# Mutations in a nanobody directed at Encephalitozoon dUTPase

The target was deoxyuridine 5'-triphosphate nucleotidohydrolase (dUTPase) from Encephalitozoon.

Target sequence: MEEEGFSVKVLDGAKVPELINGVYKLYSNCSGKVDPRCGAKIPAGFMMKIPKRYFGKIQSTRIKKLGGVVDSDYRGEVCVIVYNDSDEEFVYEKGDEIGEMAVCEIITPNIREAGDYDPSL

Starting nanobody, numbered sequentially rather than by an antibody scheme: ELQLVESGGGLVQAGGSLTVSCAASGRTSSILLMGWSRQAPGKERELVAVIFSRGITDYADTVKGRFTISRDNAKNTLYLQMNSLKPEDTAMYYCAAILDDDSDEEYWGQGTQVTVSG

A model of the two together, with the target as the first chain:
Amino acid sequence: MEEEGFSVKVLDGAKVPELINGVYKLYSNCSGKVDPRCGAKIPAGFMMKIPKRYFGKIQSTRIKKLGGVVDSDYRGEVCVIVYNDSDEEFVYEKGDEIGEMAVCEIITPNIREAGDYDPSL
Amino acid sequence: ELQLVESGGGLVQAGGSLTVSCAASGRTSSILLMGWSRQAPGKERELVAVIFSRGITDYADTVKGRFTISRDNAKNTLYLQMNSLKPEDTAMYYCAAILDDDSDEEYWGQGTQVTVSG
């Protein structure tokens, strides 16, 4: 079955996201640090075109999570947003695993007021 | 420029509820996420809650089940509904945002004070 409308560009020197257990493992495209009690955007080294009925849901895997959402109209480099909820500097290097992304389908069922509501179903 | 202005803080009894708001103006179409942080006197700033597009949220463990973050995109307003308030929730509450621009900077408001007595 053909996947509609997805395309991925991996930037020079970036580690390709890996599909493991239904999610894509994301790797940092740069080295850096996050000061105590601060947030940062960490670039993941790829861009993705996502069809309108889907979005990407990102979770950070290294330090206190924030993550991100990749909407279908986003065309920039995918980033993992992290928050360092500690008193120590967090240091990361290019190629470090920083997050994971699930591609989620959006369903918009038509909701109508029912004449009879049956909560047993 | 993005500007963030908090409001709705005040004095509330323990066990009570309060909603704080954050009005965003300027480059609001570039917002990747918004959130609330708080800082009690003499303490480090603590992340409380964040909201991404499509209503995806995350909360600090200390507030899960009691606080609800929400955003009205038509009004460019962020909310934090705080229920079952405890004296340890007393803090200055700050609205924050991250944009999808070339800047790594976080944008912050000036804060609104929440005081929980009892």

All structures and binding outcomes described here were predicted by computation, and none was measured.

## S53G/S103T

The first candidate, S53G/S103T, was predicted to impair binding relative to the starting design, which served as the initial reference. In the binder, S53 of CDR2 had hydrogen-bonded to target D71, while S103 of CDR3 only grazed target K41. Glycine removed the bonding hydroxyl and may have loosened the loop, but the candidate could not be placed reliably on the target.

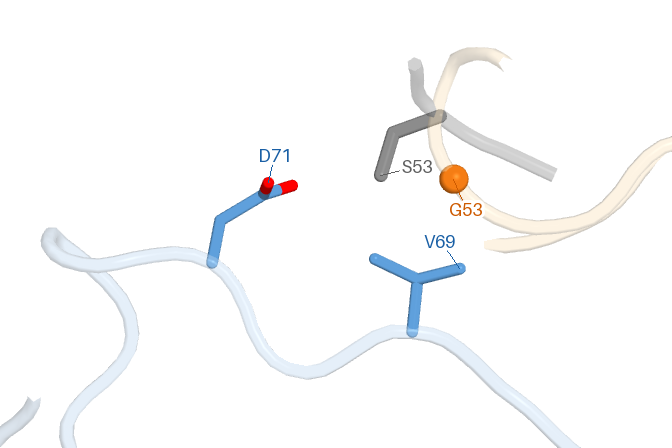
S53G is laid onto the earlier pose, with the old residue in gray, the new in orange and target V69 and D71 in blue. Throughout, dashed lines are the polar contacts of just the one model drawn; the text counts only contacts that most of the models share.

## V50Q/S53L

Computed binding went down with V50Q/S53L. In CDR2, V50 had rested against target L66, a hydrophobic neighbor probably ill suited to a polar amide, and leucine could not reproduce the hydrogen bond from S53 to target D71. No dependable pose emerged to test either explanation.

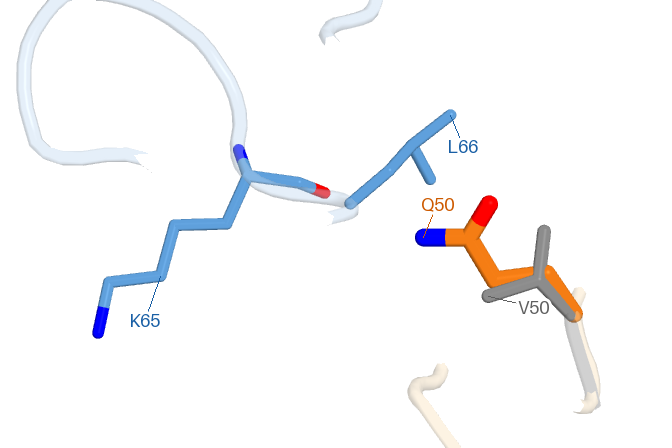
V50Q is superimposed on the earlier pose beside target K65 and L66.

## I56S/D104N

The calculation disfavored I56S/D104N. I56 in CDR2 had lain against target F55 and V69, whereas D104 in CDR3 scarcely reached target K41. Loss of hydrophobic bulk at position 56 was a plausible cause, although the new pose was uncertain and the mutations were not separated.

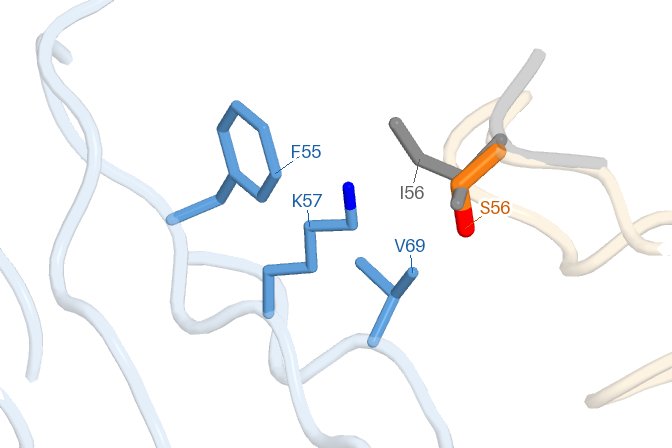
I56S is overlaid on the earlier pose near target F55, K57 and V69.

## D104H/E106Q

D104H/E106Q left computed binding about the same and was not retained. H104 formed a main-chain hydrogen bond with target K41 and touched target P43, while binder I98 gained contact with target A40. Like glutamate, Q106 lay against target G39 and bonded to its backbone, an interaction that requires no charge. The added contacts brought no evident benefit.

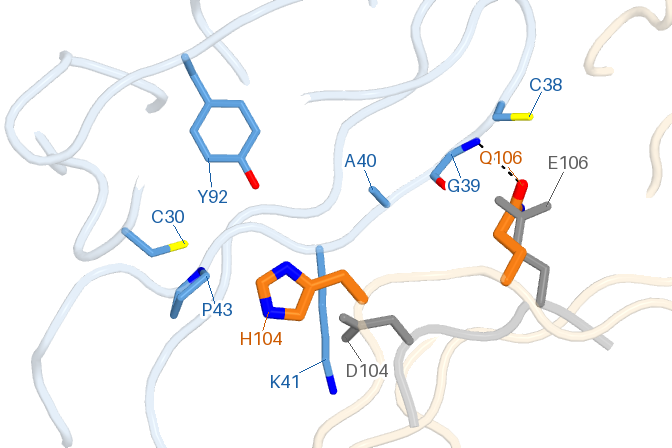
D104H/E106Q is shown with target G39, A40, K41 and P43.

## F52Y/E106D

The calculation was essentially indifferent to F52Y/E106D, so the reference stood. In CDR2, F52 had covered target L66 through V69. Tyrosine kept the packing against target G68 and V69 and exchanged the rest for a hydrogen bond to the target G67 backbone. The shorter D106 preserved the contacts of glutamate with target G39.

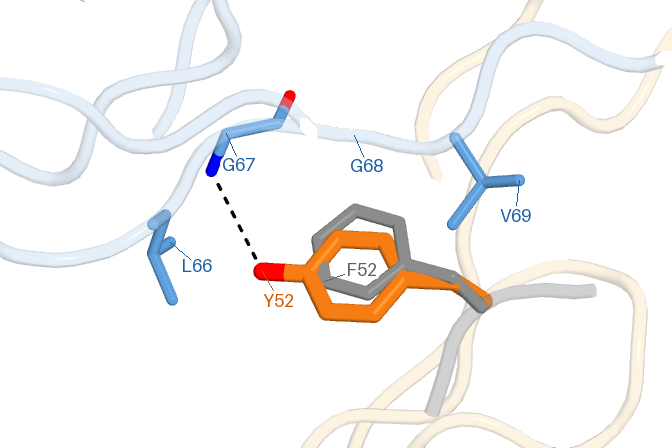
F52Y appears alongside target L66, G67, G68 and V69.

## F52Y/E106F

F52Y/E106F was predicted to improve binding and became the reference. Y52 again bonded to the target G67 backbone. F106 gave up the side-chain hydrogen bond to target G39 but spanned target G39 and I81, and binder D104 gained a main-chain bond with target K41. Because only position 106 differed from the preceding candidate, the gain pointed to phenylalanine, whose ring presumably suited this nonpolar surface better than a carboxylate.

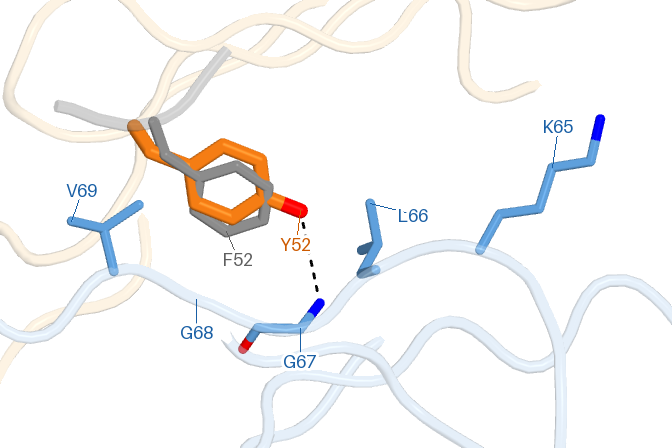
F52Y is shown with the target segment from K65 to V69.

## I56L/D104Q

Computed binding held roughly steady with I56L/D104Q, which was not carried forward. L56 kept contact with target F55 and K57 but lost target V69, suggesting some latitude in hydrophobic shape. Q104 retained the bond with target K41, which ran through the backbone rather than the side chain.

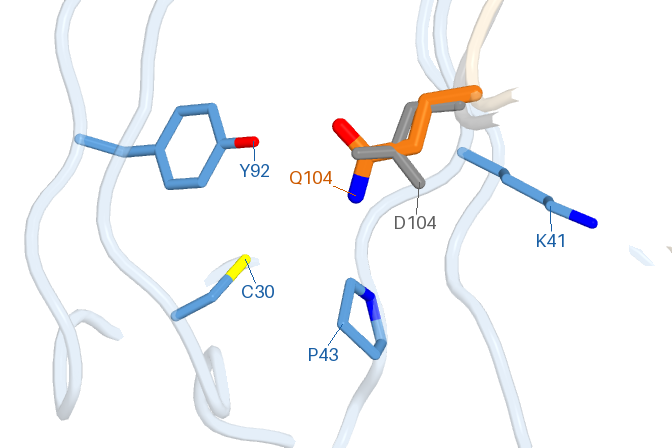
D104Q is drawn with target C30, K41, P43 and Y92.

## S53A/D58E

The calculation strongly favored S53A/D58E, and both CDR2 mutations entered the reference. A53 exchanged the hydrogen bond to target D71 for nonpolar contact with target V69. E58 brushed target K57 and L66, where aspartate had brushed target K65. Elsewhere, binder R45 bonded to the target R37 backbone, and binder I98 and F106 both reached target A40. The nanobody may have settled more closely overall, but neither mutation could be credited alone.

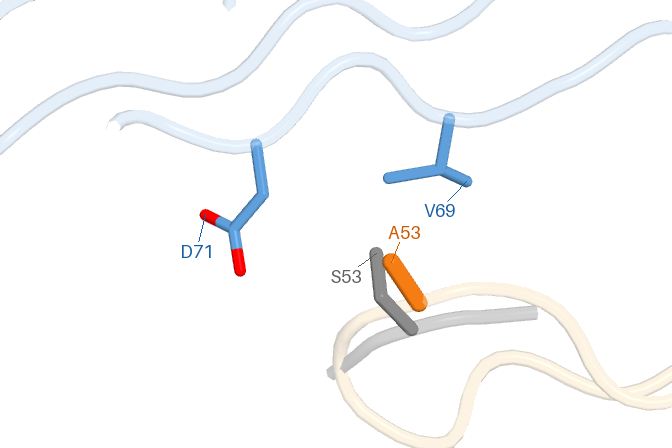
S53A is shown next to target V69 and D71.

## I98L/D100F

With I98L/D100F in CDR3, computed binding went down sharply. L98 still met target K41 and I81 but no longer A40. F100 stayed against target Y74 without the hydrogen bond that aspartate had supplied. Target K41 also lost its salt bridge with binder D101 and its backbone bond with binder D104, and the bond from binder R45 disappeared. Altered branching, added bulk or both may have shifted the loop.

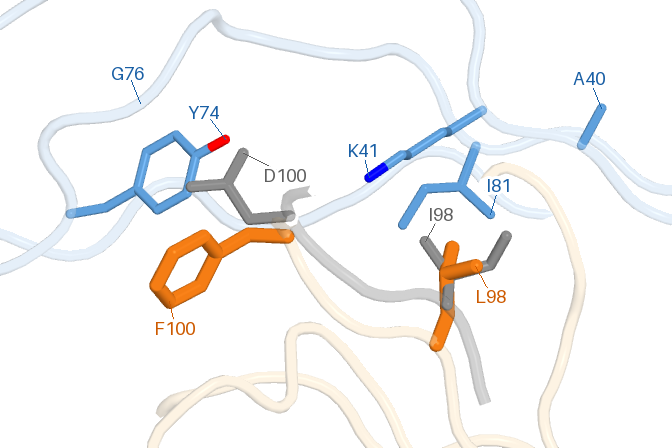
I98L/D100F appears among target A40, K41, Y74 and I81.

## Y52F/E58D

The double reversion Y52F/E58D was expected to hurt binding. F52 recovered its broader packing along target L66 to V69 but lacked the hydroxyl that had bonded to target G67. D58 made no persistent contact, and binder R45 lost its bond to target R37. Either the hydroxyl or the longer acidic side chain could have mattered.

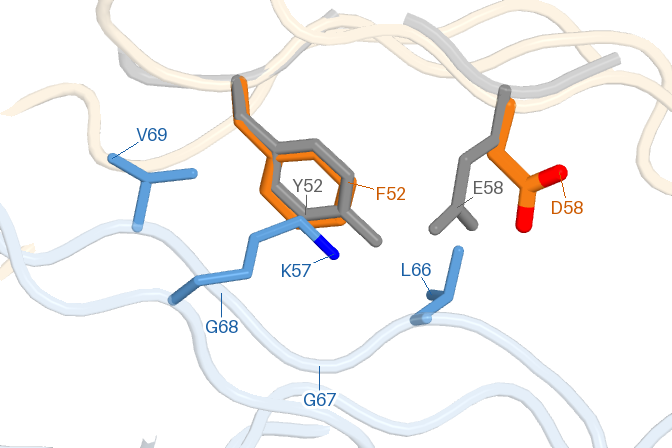
Y52F/E58D is drawn with target K57 and L66 through V69.

## R54S/F106Q

R54S/F106Q was heavily disfavored by the calculation and yielded no trustworthy pose. R54 in CDR2 had formed a salt bridge with target D71 while lying against target F55 and I106. Binder F106 had covered target G39, A40 and I81. Smaller polar residues probably weakened both patches, in unknown proportions.

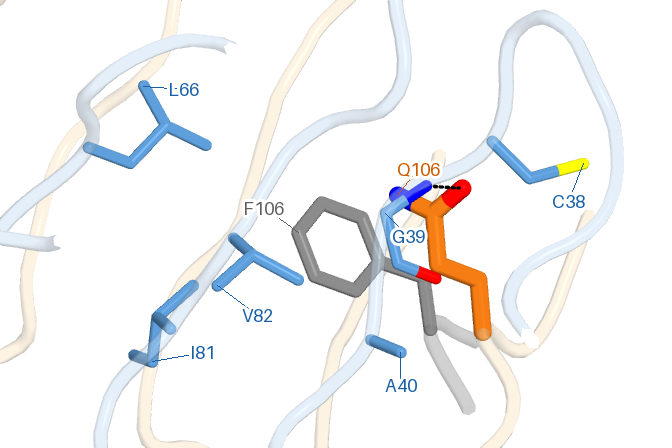
F106Q is shown near target G39, A40, L66 and I81.

## Y52F/F106E

Y52F/F106E was predicted to impair binding severely. F52 again traded the bond to target G67 for packing, and E106 bonded to the target G39 backbone without replacing the contacts of the ring. Binder I98 also lost target A40 and I81, and binder D104 lost its bond with target K41. The fall exceeded that of Y52F/E58D, suggesting that F106 helped to seat the rest of CDR3.

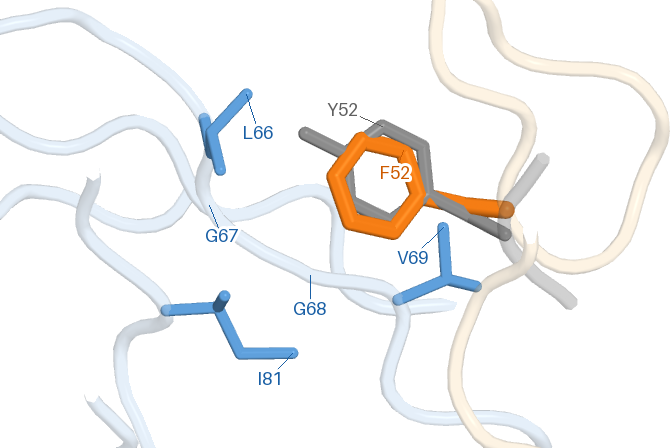
Y52F appears with target L66 through V69 and I81.

## L32I/F106P

Computed binding dropped steeply for L32I/F106P, whose placement on the target remained unresolved. L32 in CDR1 had contacted target Y74. Proline removed the aromatic cover over target G39, A40 and I81 and may have distorted the CDR3 backbone, although a cost from L32I could not be excluded.

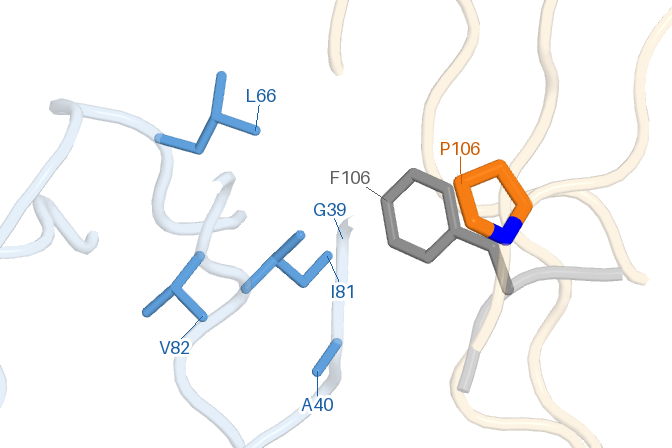
F106P is drawn beside target G39, A40, I81 and V82.

## L99G/D104T

Computed binding went up with L99G/D104T, which became the reference. Both CDR3 positions kept their backbone hydrogen bonds to target K41, and binder F106 gained a main-chain bond with target G39. However, binder R45 and S103 lost hydrogen bonds, D101 lost its salt bridge, and E105 approached the like-charged target D35. These mixed changes did not readily explain the gain, though the loop may have adopted a less strained shape.

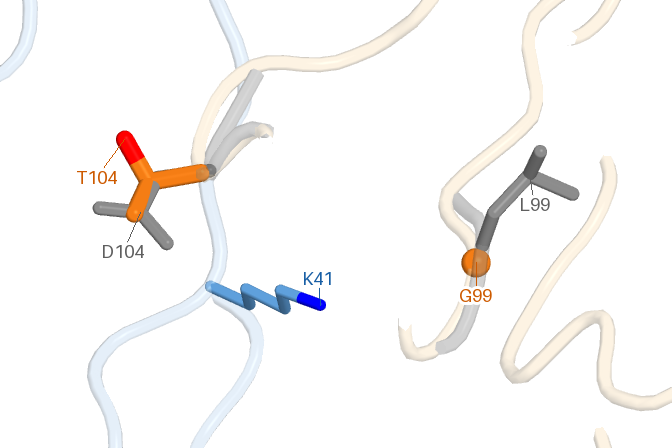
L99G/D104T is shown around target K41.

## I56E/F106S

I56E/F106S was expected to hurt binding greatly. E56 made no lasting contact where isoleucine had met target F55 and V69, and S106 offered only a hydrogen bond to the target G39 backbone. Binder L32, E44 and L47 also lost packing. Added contact between binder Y52 and target G67 and a restored salt bridge from binder D101 did not compensate, consistent with a need for hydrophobic cover at one or both mutated sites.

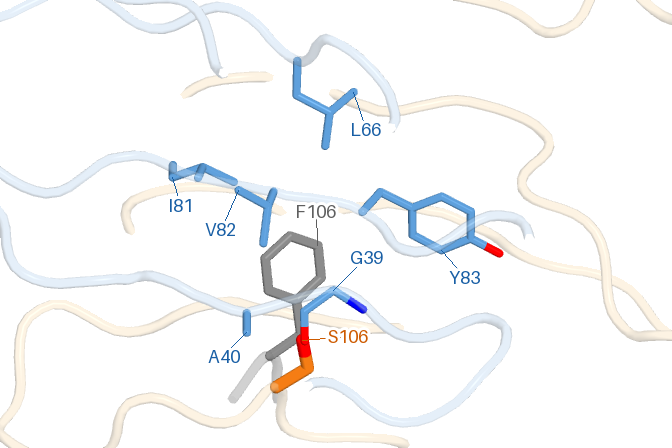
F106S appears with target G39, A40, I81 and Y83.

## A53S/T104P

The calculation disfavored A53S/T104P. S53 regained its hydrogen bond to target D71 at the expense of contact with target V69. P104 preserved the main-chain bond with target K41, and binder D101 recovered its salt bridge. A preference for alanine at position 53 would fit the earlier candidates, but the rigidity of proline could also have been responsible.

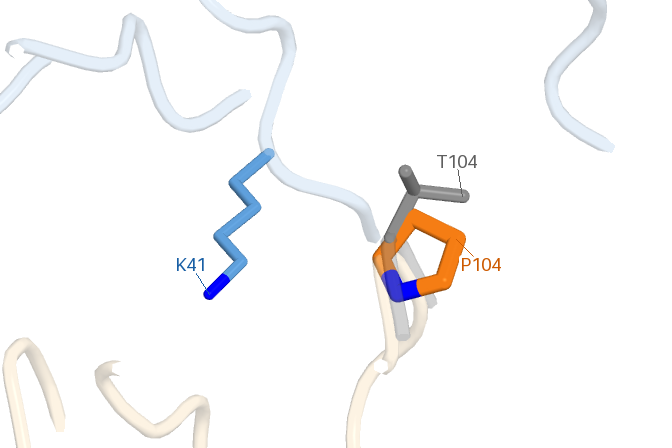
T104P is drawn next to target K41.

## G99L/F106Q

G99L/F106Q was predicted to impair binding substantially. L99 kept the backbone bond to target K41, and the salt bridge from binder D101 returned. Q106 touched and hydrogen-bonded to target G39 but did not reach target A40 or I81. Loss of the ring seemed the likelier main cause, although the two mutations were not tested apart.

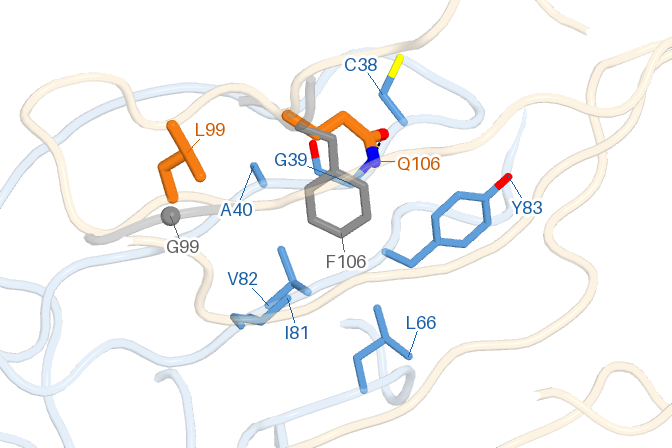
G99L/F106Q is shown with target G39, A40, I81 and Y83.

## The final design and the preferences of the target

The best design was the L99G/D104T candidate, which carried F52Y/S53A/D58E/L99G/D104T/E106F in all. Its interface was confidently modelled, and its predicted binding far exceeded that of the starting nanobody.

Final sequence: ELQLVESGGGLVQAGGSLTVSCAASGRTSSILLMGWSRQAPGKERELVAVIYARGITEYADTVKGRFTISRDNAKNTLYLQMNSLKPEDTAMYYCAAIGDDDSTEFYWGQGTQVTVSG

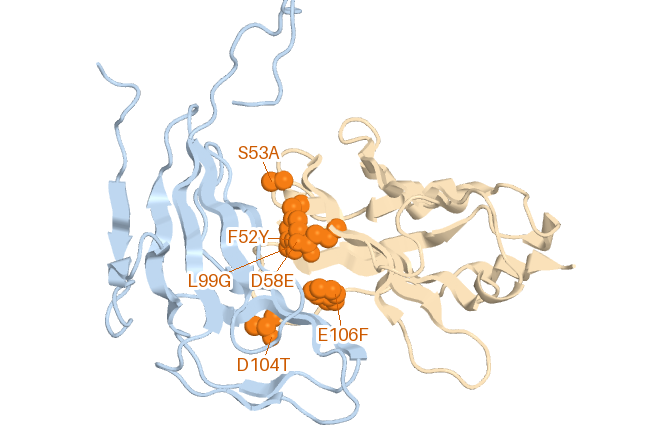
The final complex is shown with the target in pale blue, the binder in pale orange and the side chains that differ from the start as orange spheres.

The predictions most clearly favored phenylalanine at binder position 106, sharing target A40 and I81 with binder I98. Every candidate that replaced it with a polar residue or proline fared far worse, although each carried a second mutation. Elsewhere in CDR3, they favored retaining I98 and D100 together, the latter against target Y74. Binder positions 99, 101 and 104 held target K41 through the backbone, and position 104 kept that bond with varied side chains, the preferred pairing being G99 with T104.

In CDR2, the favored design placed hydrophobic V50, A53 and I56 against the surface formed by target L66, V69 and F55. Binder Y52 bonded to the target G67 backbone and R54 paired with target D71, while the contribution of E58 remained unclear. The predictions argued against combinations that made these hydrophobic positions polar, and against judging a mutation by its polar contacts alone: the hydrogen bond from binder S53 and the salt bridge from binder D101 both reappeared in candidates whose computed binding went down.